Designing a minibinder against a bacterial BON domain-containing protein

The target is a BON domain-containing protein from Bacteria, and the binder is an 85-residue helical minibinder. Every pose and binding effect on this page comes from computation; nothing here has been tested at the bench.

Target sequence: MKPLTKLVATMVVLFALTGCQAMTGRTAGENIDDLTITTAVKARLAADKFSTLTRIDVDTVDRVVYLNGVVDSEHEKRRAEDIASLVGNVTKIINNLQVQTQPAPTPQ
Starting design: PPPFWKDEEIRRRMRRYMREYIEEYGEYFEGDPDSLFEEFVGDVFENPGYGPDPEIIAGMSNEEVRRMVRYFYDEFEEVFEEYLQ

The predicted pose of the binder on its target:
């Protein structure tokens, strides 16, 4: 599923880019930089129903993504890394997330 | 001024992208708009010409990013429901 979904998504992006990129003259892929990578990682984390962006700090330097902050479980730590790995042009992911017990107030 | 992602030009462009995406791939994710939205978000935000300005997004707090993405999710779900009819 994920490899097919990624291939299909790439084809859609190419069609959509034609209208916007004509204004800049730039091609996709070669223009992805650290800000774009950070933005895409943050957006994917925010869209994911099972992880929380609120306590995760995302930084990208030279296409290396750094994940810092606190998550509630090892499962969430791995999920955040998995989500970040879906972003193209990422060279490496440094997962510094700390796993902590849930705060005293019980959220819904 | 209102948040940039509520700008009518950006909203119209995003909804157009959403319709095209759902028409092309919606059958593969029938009944599961959440998964399709996650893929849509990845594609749009990885390509600066289609998503919001990455410089502005990088400067936003995590809570603001969540509000923006929630807004786009609500728009996407509305377009997806129209597709199912």
């Amino acid at each position: 599923m994920k490899p097919l979904t990624k291939l299909v998504a790439t084809m859609v992006v190419l069609f959509a880019l034609t209208g916007c990129q004509a204004m800049t003259g730039r091609t996709a892929g070669e223009n992805i930089d650290d800000l774009t990578i950070t933005t895409a990682v943050k957006a994917r984390l925010a869209a994911d129903k099972f992880s929380t962006l609120t306590r995760i700090d995302v930084d990208t330097v030279d296409r290396v993504v750094y994940l810092n902050g606190v998550v509630d479980s090892e499962h969430e730590k791995r999920r955040a890394e998995d989500i970040a790995s879906l972003v193209g042009n990422v060279t490496k992911i440094i997962n510094n997330l700390q796993v902590q017990t849930q705060p005293a107030p019980t959220p819904q | 001024p209102p948040p940039f992602w509520k700008d009518e030009e950006i909203r119209r462009r995003m909804r157009r992208y959403m319709r095209e995406y759902i028409e092309e791939y919606g059958e593969y994710f029938e009944g599961d708009p959440d998964s399709l939205f996650e893929e849509f978000v990845g594609d749009v935000f990885e390509n600066p010409g289609y998503g919001p300005d990455p410089e502005i997004i990088a400067g936003m707090s995590n809570e603001e990013v969540r509000r923006m993405v929630r807004y786009f999710y609500d728009e996407f779900e509305e377009v997806f429901e129209e597709y199912l009819q």

The starting design is the first reference, and it meets the target mostly through three helices. On helix 2, F37, V41 and F45 lie against small residues of a target helix, among them A40, A43 and A47. On the same helix, D34 sits against the target's K49, and E46 forms a salt bridge with the target's R44 and hydrogen-bonds to the backbone of G88. P48, in the loop that follows, touches the target's T36. On helix 3, P54 and E55 rest on the target's L35, and I57 on its T39. On helix 4, N62 hydrogen-bonds to the backbone of the target's L53, T54 and I56, R66 hydrogen-bonds to T54, and V65 and V69 add nonpolar contact. Helix 1 has no steady contact with the target.

The first candidate carries Y25V + D34E + G42W + P48T. It is predicted to bind far more weakly, so the reference stays. In the reference, D34 touches the target's K49, P48 touches T36, G42 only grazes R44, and Y25 reaches nothing. The model gives the variant no reliable placement, so its new contacts can't be read. G42W may be a burden, since it puts a large side chain where there was none, but the four mutations can't be separated.

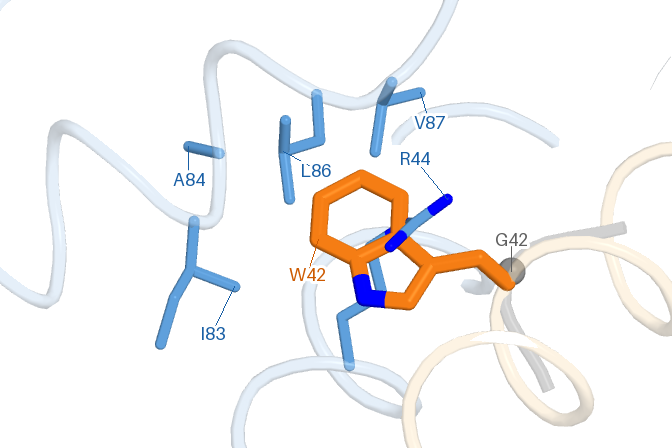
Close-up of G42W, laid onto the earlier design's pose, with the old side chain gray, the new one orange and target residues including R44, L86 and V87 blue. Only one of the repeated predictions is pictured each time, with dashes for its possible hydrogen bonds; the text counts only contacts that most of the models share.

The second candidate combines Y25L + P54Q + V69P. By the model, it is far less likely to bind, and the reference is unchanged. V69 lies against the target's A43, A46 and A47, and P54 against L35; Y25 has no steady contact. The variant's pose is too uncertain to interpret. A likely contributor is V69P, because proline tends to disrupt a helix, though P54Q also swaps a nonpolar side chain for a polar one.

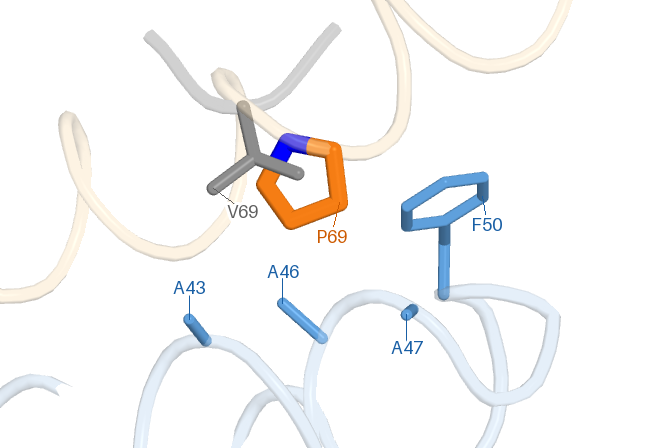
Close-up of V69P with the target's A43, A46, A47 and F50.

The third candidate is N47Y + N62T. It is expected to be a weaker binder, and neither mutation is kept. Residue 47 has no steady target contact before or after. T62 keeps the hydrogen bond to the backbone of the target's I56 and touches T54, but loses the bonds to the backbone of L53 and T54. The pose shifts, and F45 leaves A40 while V65 leaves L53. Threonine's lack of asparagine's amide group probably explains part of the loss.

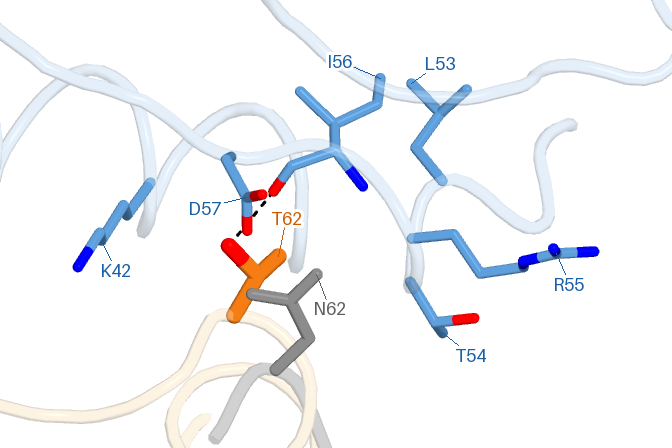
Close-up of N62T with target residues including L53, T54 and I56.

The fourth candidate brings E38L + E46K + A58L. The three together are predicted to impair binding severely, and the reference holds. E46 had paired with the target's R44, E38 had touched A47 while sitting near the like-charged D48, and A58 had only light contacts. No dependable pose exists for the variant. E46K probably hurts, as it sets a positive charge near the positive R44, but its share can't be isolated.

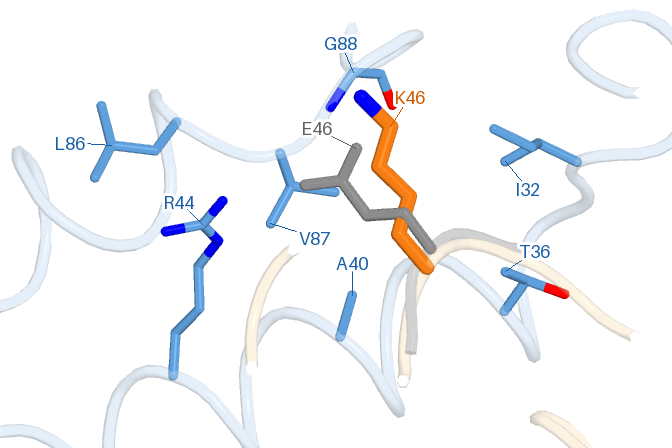
Close-up of E46K, laid onto the earlier design's pose, with target residues including R44, V87 and G88.

The fifth candidate has G26A + D43F + Y50K. Its predicted affinity is about the same, so the reference remains. None of the three positions has a steady target contact afterwards, and only Y50 had a faint one before, with the target's F15. The pose moves: E38 gains a salt bridge with the target's K6 and R66 meets T54, while F45 loses T39, P48 loses T36 and N62 loses its bond to the L53 backbone. These gains and losses may roughly cancel.

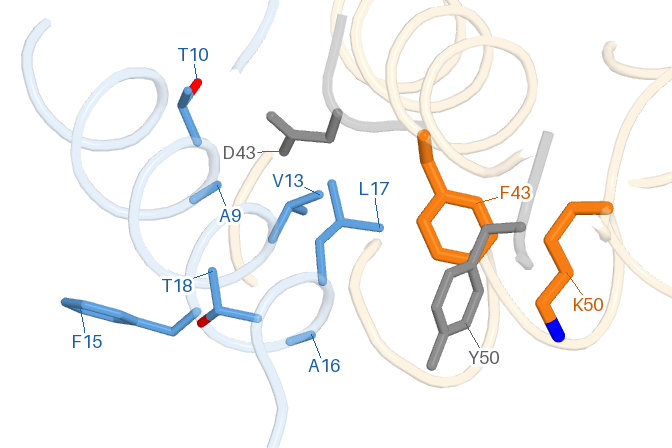
Close-up of Y50K and D43F with target residues including A9, F15 and L17.

The sixth candidate joins D34Q + F45V + E63H. It is predicted to bind more weakly, and the reference stands. Q34 still touches the target's K49 and adds a hydrogen bond to the backbone of A47, and residue 63 has no steady contact either way. V45, however, keeps only A40, where F45 also covered T39 and A43. The smaller side chain probably fills this surface less well, although E46, P48 and P54 also lose contacts as the pose shifts.

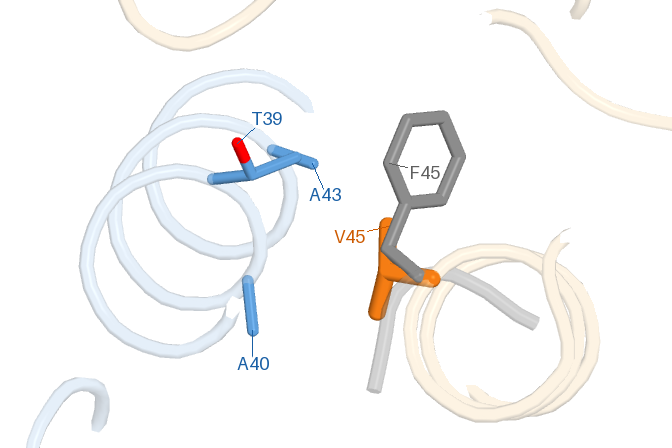
Close-up of F45V with the target's T39, A40 and A43.

The seventh candidate consists of E24R + E38A + Y50E + R70E. Little change in binding is predicted, and nothing is carried forward. Residues 24 and 70 have no steady contact in either version, and Y50E gives up only a faint one. A38 loses the touch on the target's A47, and N62 loses its bond to the L53 backbone. Removing a negative charge from beside the target's D48 may offset some of that.

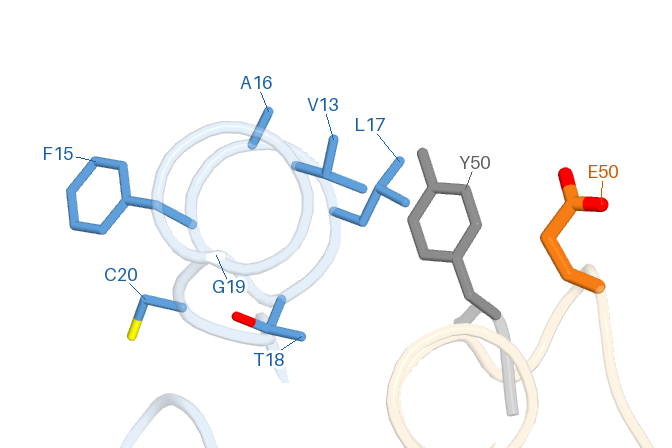
Close-up of Y50E with target residues including V13, F15 and L17.

The eighth candidate pairs R66V + Y73R. It is expected to be a stronger binder and becomes the new reference, with both mutations carried forward. V66 gives up the hydrogen bond to the target's T54 and rests on L53 instead. R73, where tyrosine had no steady contact, hydrogen-bonds to the backbone of A47 despite lying near the like-charged K49. E63 gains T54, and E55 loses L35. A nonpolar valine plausibly suits the leucine, but the pair was not split.

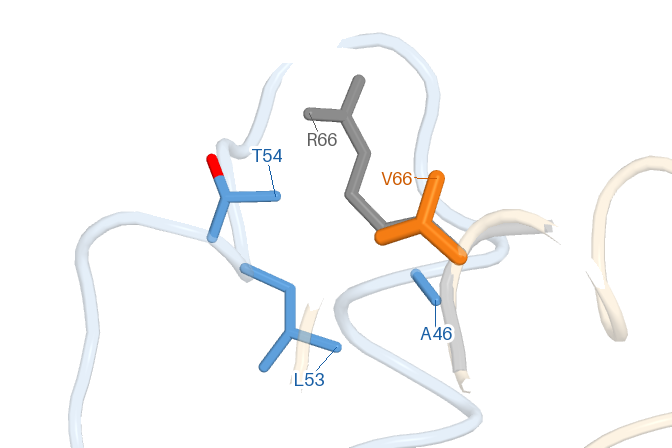
Close-up of R66V, with the old binder laid onto the new pose and the target's A46, L53 and T54.

The ninth candidate makes G26A + I57V + R73Y + V79I. The model expects affinity to hold steady, and the reference is retained. V57 still covers the target's T39, while residues 26 and 79 touch nothing. Y73 loses the bond to the A47 backbone, and E63 leaves T54, yet E55 and A58 now reach L35. Those new contacts may make up for the loss, so the value of R73 remains unclear.

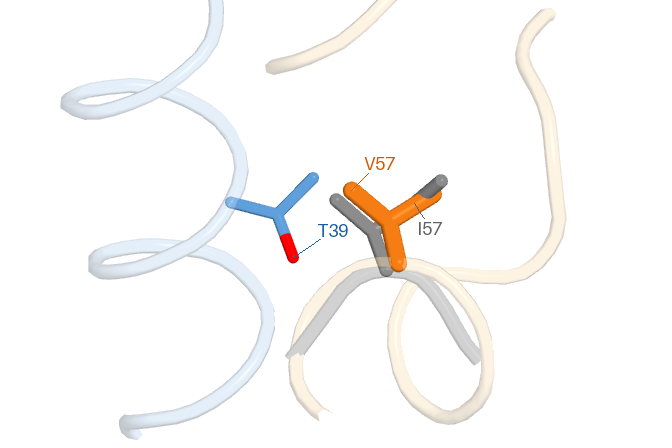
Close-up of I57V, with the old binder laid onto the new pose and the target's T39.

The tenth candidate holds D7S + E38V + V69I. Predicted binding is essentially level, and the reference does not change. V38 still touches the target's A47 without placing a charge near D48. I69 covers A43 as well as A46 and A47, as its larger side chain allows. E55 and A58 gain L35, P48 loses T36, and residue 7 stays out of contact. The contacts suggest a modest trade, with no single mutation standing out.

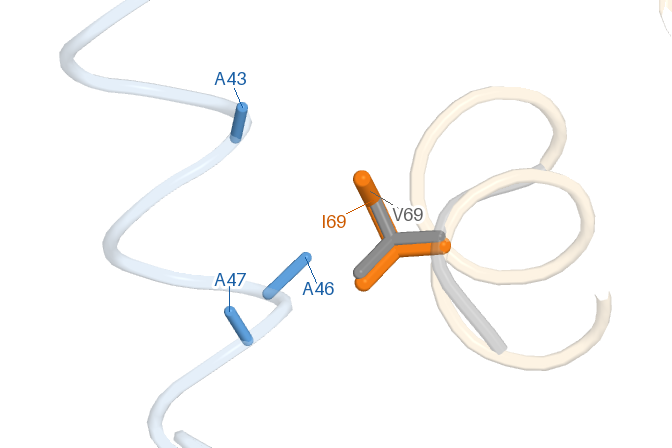
Close-up of V69I, with the old binder laid onto the new pose and the target's A43, A46 and A47.

The eleventh candidate is V41I + I57T. No real difference in affinity is predicted, and the reference is kept. I41 has only a light hold on the target's A43 and A47, which V41 had contacted more firmly. T57 stays against T39 and adds a hydrogen bond to it, which fits a meeting of two hydroxyl-bearing side chains. That bond may help balance the looser contact at 41.

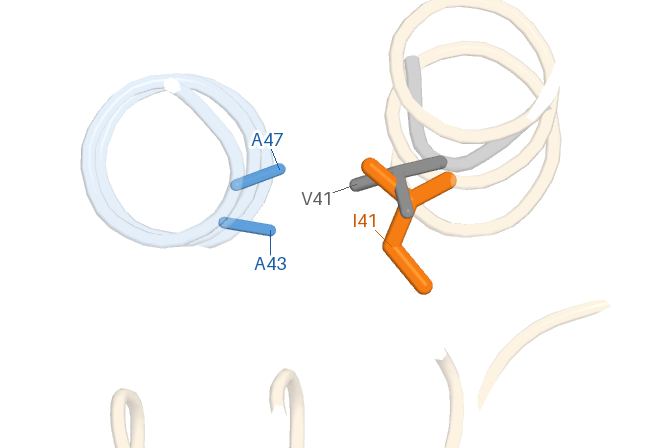
Close-up of V41I, with the old binder laid onto the new pose and the target's A43 and A47.

The twelfth candidate merges F45V + E46Q + I57T + V69F. By the model, it is far less likely to bind, and the reference survives. In the reference, F45 covers the target's A40 and A43, E46 pairs with R44, I57 meets T39, and V69 lies on A46 and A47. The variant can't be placed with confidence. Neutral Q46 cannot form the salt bridge with R44, a probable cost, but four mutations at contacting positions leave the blame shared.

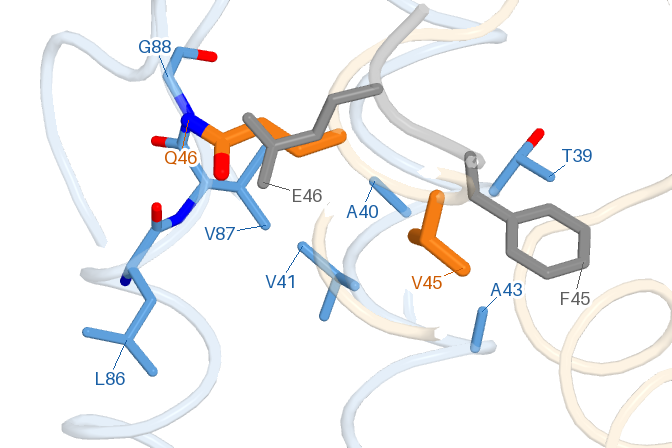
Close-up of E46Q and F45V, laid onto the earlier design's pose, with target residues including A40, A43, V87 and G88.

The thirteenth candidate contains D7R + E38Q + A58E + G59A. The set is predicted to improve binding, and all four mutations enter the new reference. Q38 leaves the target's A47 and turns to R44, with side-chain hydrogen bonds to that residue's side chain and backbone and another bond from its own backbone. E58 touches L35 more firmly than A58 did. Residues 7 and 59 have no steady contact. Polar, uncharged glutamine can bond here without repelling the nearby D48, which may contribute.

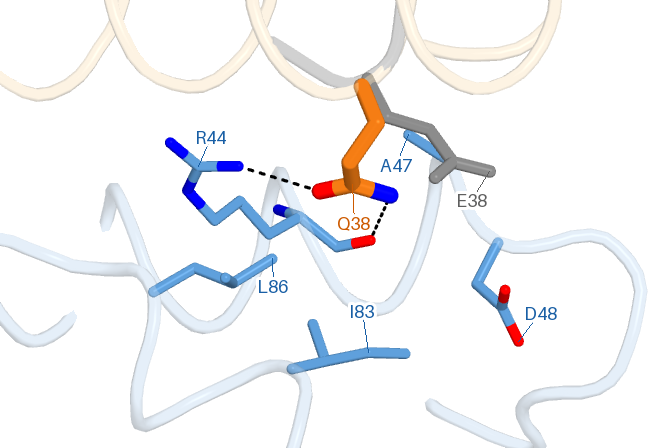
Close-up of E38Q, with the old binder laid onto the new pose and target residues including R44, A47 and D48.

The fourteenth candidate tests Y50W + V65Y. It is predicted to bind more weakly, so the reference is not replaced. Y65 gains plenty locally: it touches the target's T39, K42, A43 and L53 and hydrogen-bonds to the T39 backbone. Residue 50 contacts nothing. Yet the pose shifts, Q38 loses two of its hydrogen bonds to R44, and F45 trades A40 for T39. The bulkier tyrosine may win its contacts at the expense of others.

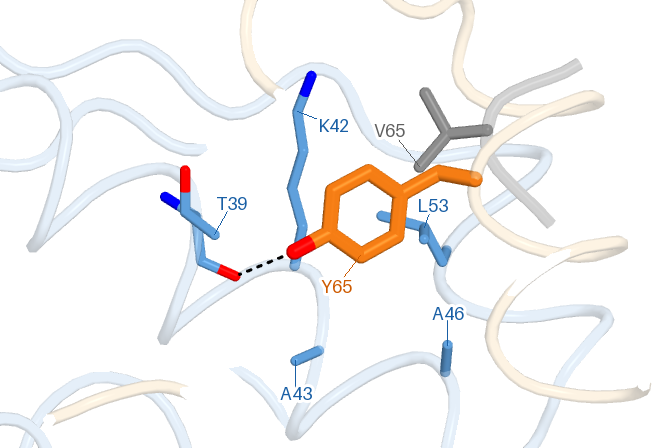
Close-up of V65Y with target residues including T39, K42, A43 and L53.

The fifteenth candidate unites Y21M + D43S + F45K + E55D. A very large drop in affinity is predicted, and the reference remains. F45 had covered the target's A40 and A43, and E55 had touched L35; residues 21 and 43 had no steady contact. The variant has no trustworthy pose. Charged lysine is a poor substitute for phenylalanine against alanines, a likely part of the problem, though not an isolated one.

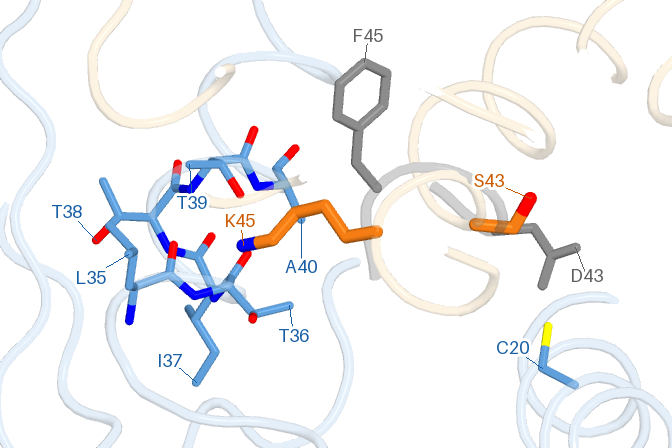
Close-up of F45K and D43S, laid onto the earlier design's pose, with target residues including L35, T36, T39 and A40.

The sixteenth candidate features N62W + R73Y. It is expected to be a far weaker binder, and the reference persists. W62 touches the target's K42, L45, A46 and T54 but loses N62's hydrogen bonds to the backbone of L53 and I56. V65 and V66 also leave L53, and Q38 loses a bond to R44. Residue 73 has only faint contact in both versions. Large, mostly nonpolar tryptophan is probably a poor replacement for asparagine's polar role.

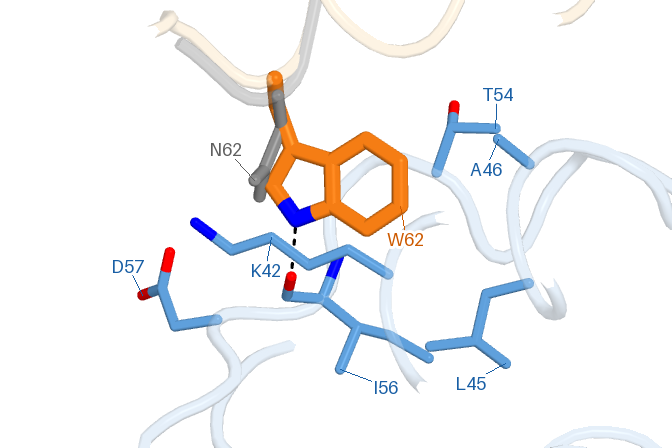
Close-up of N62W, with the old binder laid onto the new pose and target residues including K42, A46, T54 and I56.

The seventeenth candidate includes I10F + G26A + F80Y. It is predicted to bind more tightly, and the three mutations join the reference. None of these residues has a steady target contact before or after. The pose shifts, but the contacts do not explain the gain.

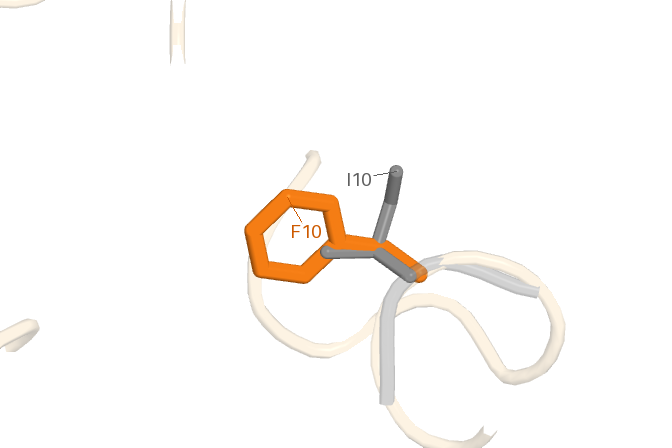
Close-up of I10F, with the old binder laid onto the new pose and no target residue near enough to be drawn.

This seventeenth candidate is the overall best, and it is predicted to bind far more tightly than the starting design.

Final design: PPPFWKREEFRRRMRRYMREYIEEYAEYFEGDPDSLFQEFVGDVFENPGYGPDPEIIEAMSNEEVVRMVRYFRDEFEEVYEEYLQ

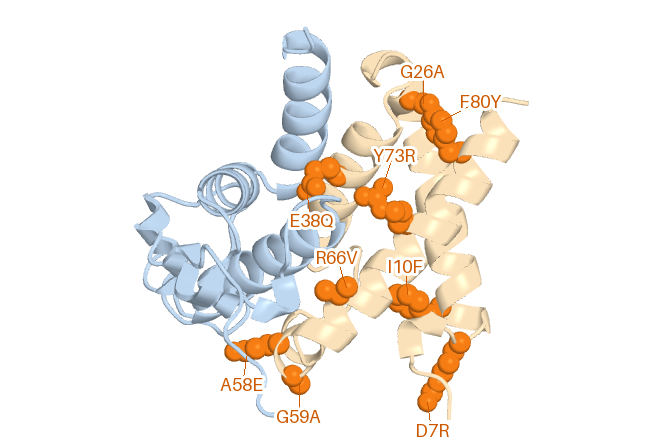
The whole final complex, with the target pale blue, the binder pale orange and the side chains that differ from the start shown as orange spheres.

What the predictions favor is a binder that matches three features of this target. The first is the alanine-rich helix surface around A40, A43, A46 and A47. It calls for nonpolar side chains that fit: F37, V41, F45 and V69 in the final design. Every set replacing F45 with valine or lysine is predicted to be weaker. Isoleucine seems tolerable at 41 and 69, whereas proline and phenylalanine at 69 appear only in failing sets.

The second is positive charge, at R44 and K49. Acidic E46 and D34 suit it, with E39 also pairing with R44 in the final pose. Lysine or glutamine at 46 always accompanies a large predicted loss, though never alone. Position 38 accepts several side chains, and glutamine, which bonds to R44, belongs to an improving set.

The third is the stretch from L53 to I56, together with L35 and T39. N62 is the clearest position to preserve: threonine and tryptophan there both come with weaker predicted binding, and the threonine's only companion mutation touches nothing. Small nonpolar V65 and V66 suit L53, and tyrosine at 65 is unfavorable despite its added contacts. P54, E55 and E58 serve L35, while position 57 tolerates isoleucine, valine or threonine against T39.

The things to avoid are a positive charge facing R44, proline within a contacting helix, and bulk that gains local contacts but disturbs the rest. Arginine at 73 stays uncertain, and the benefit of the mutations away from the interface remains unexplained.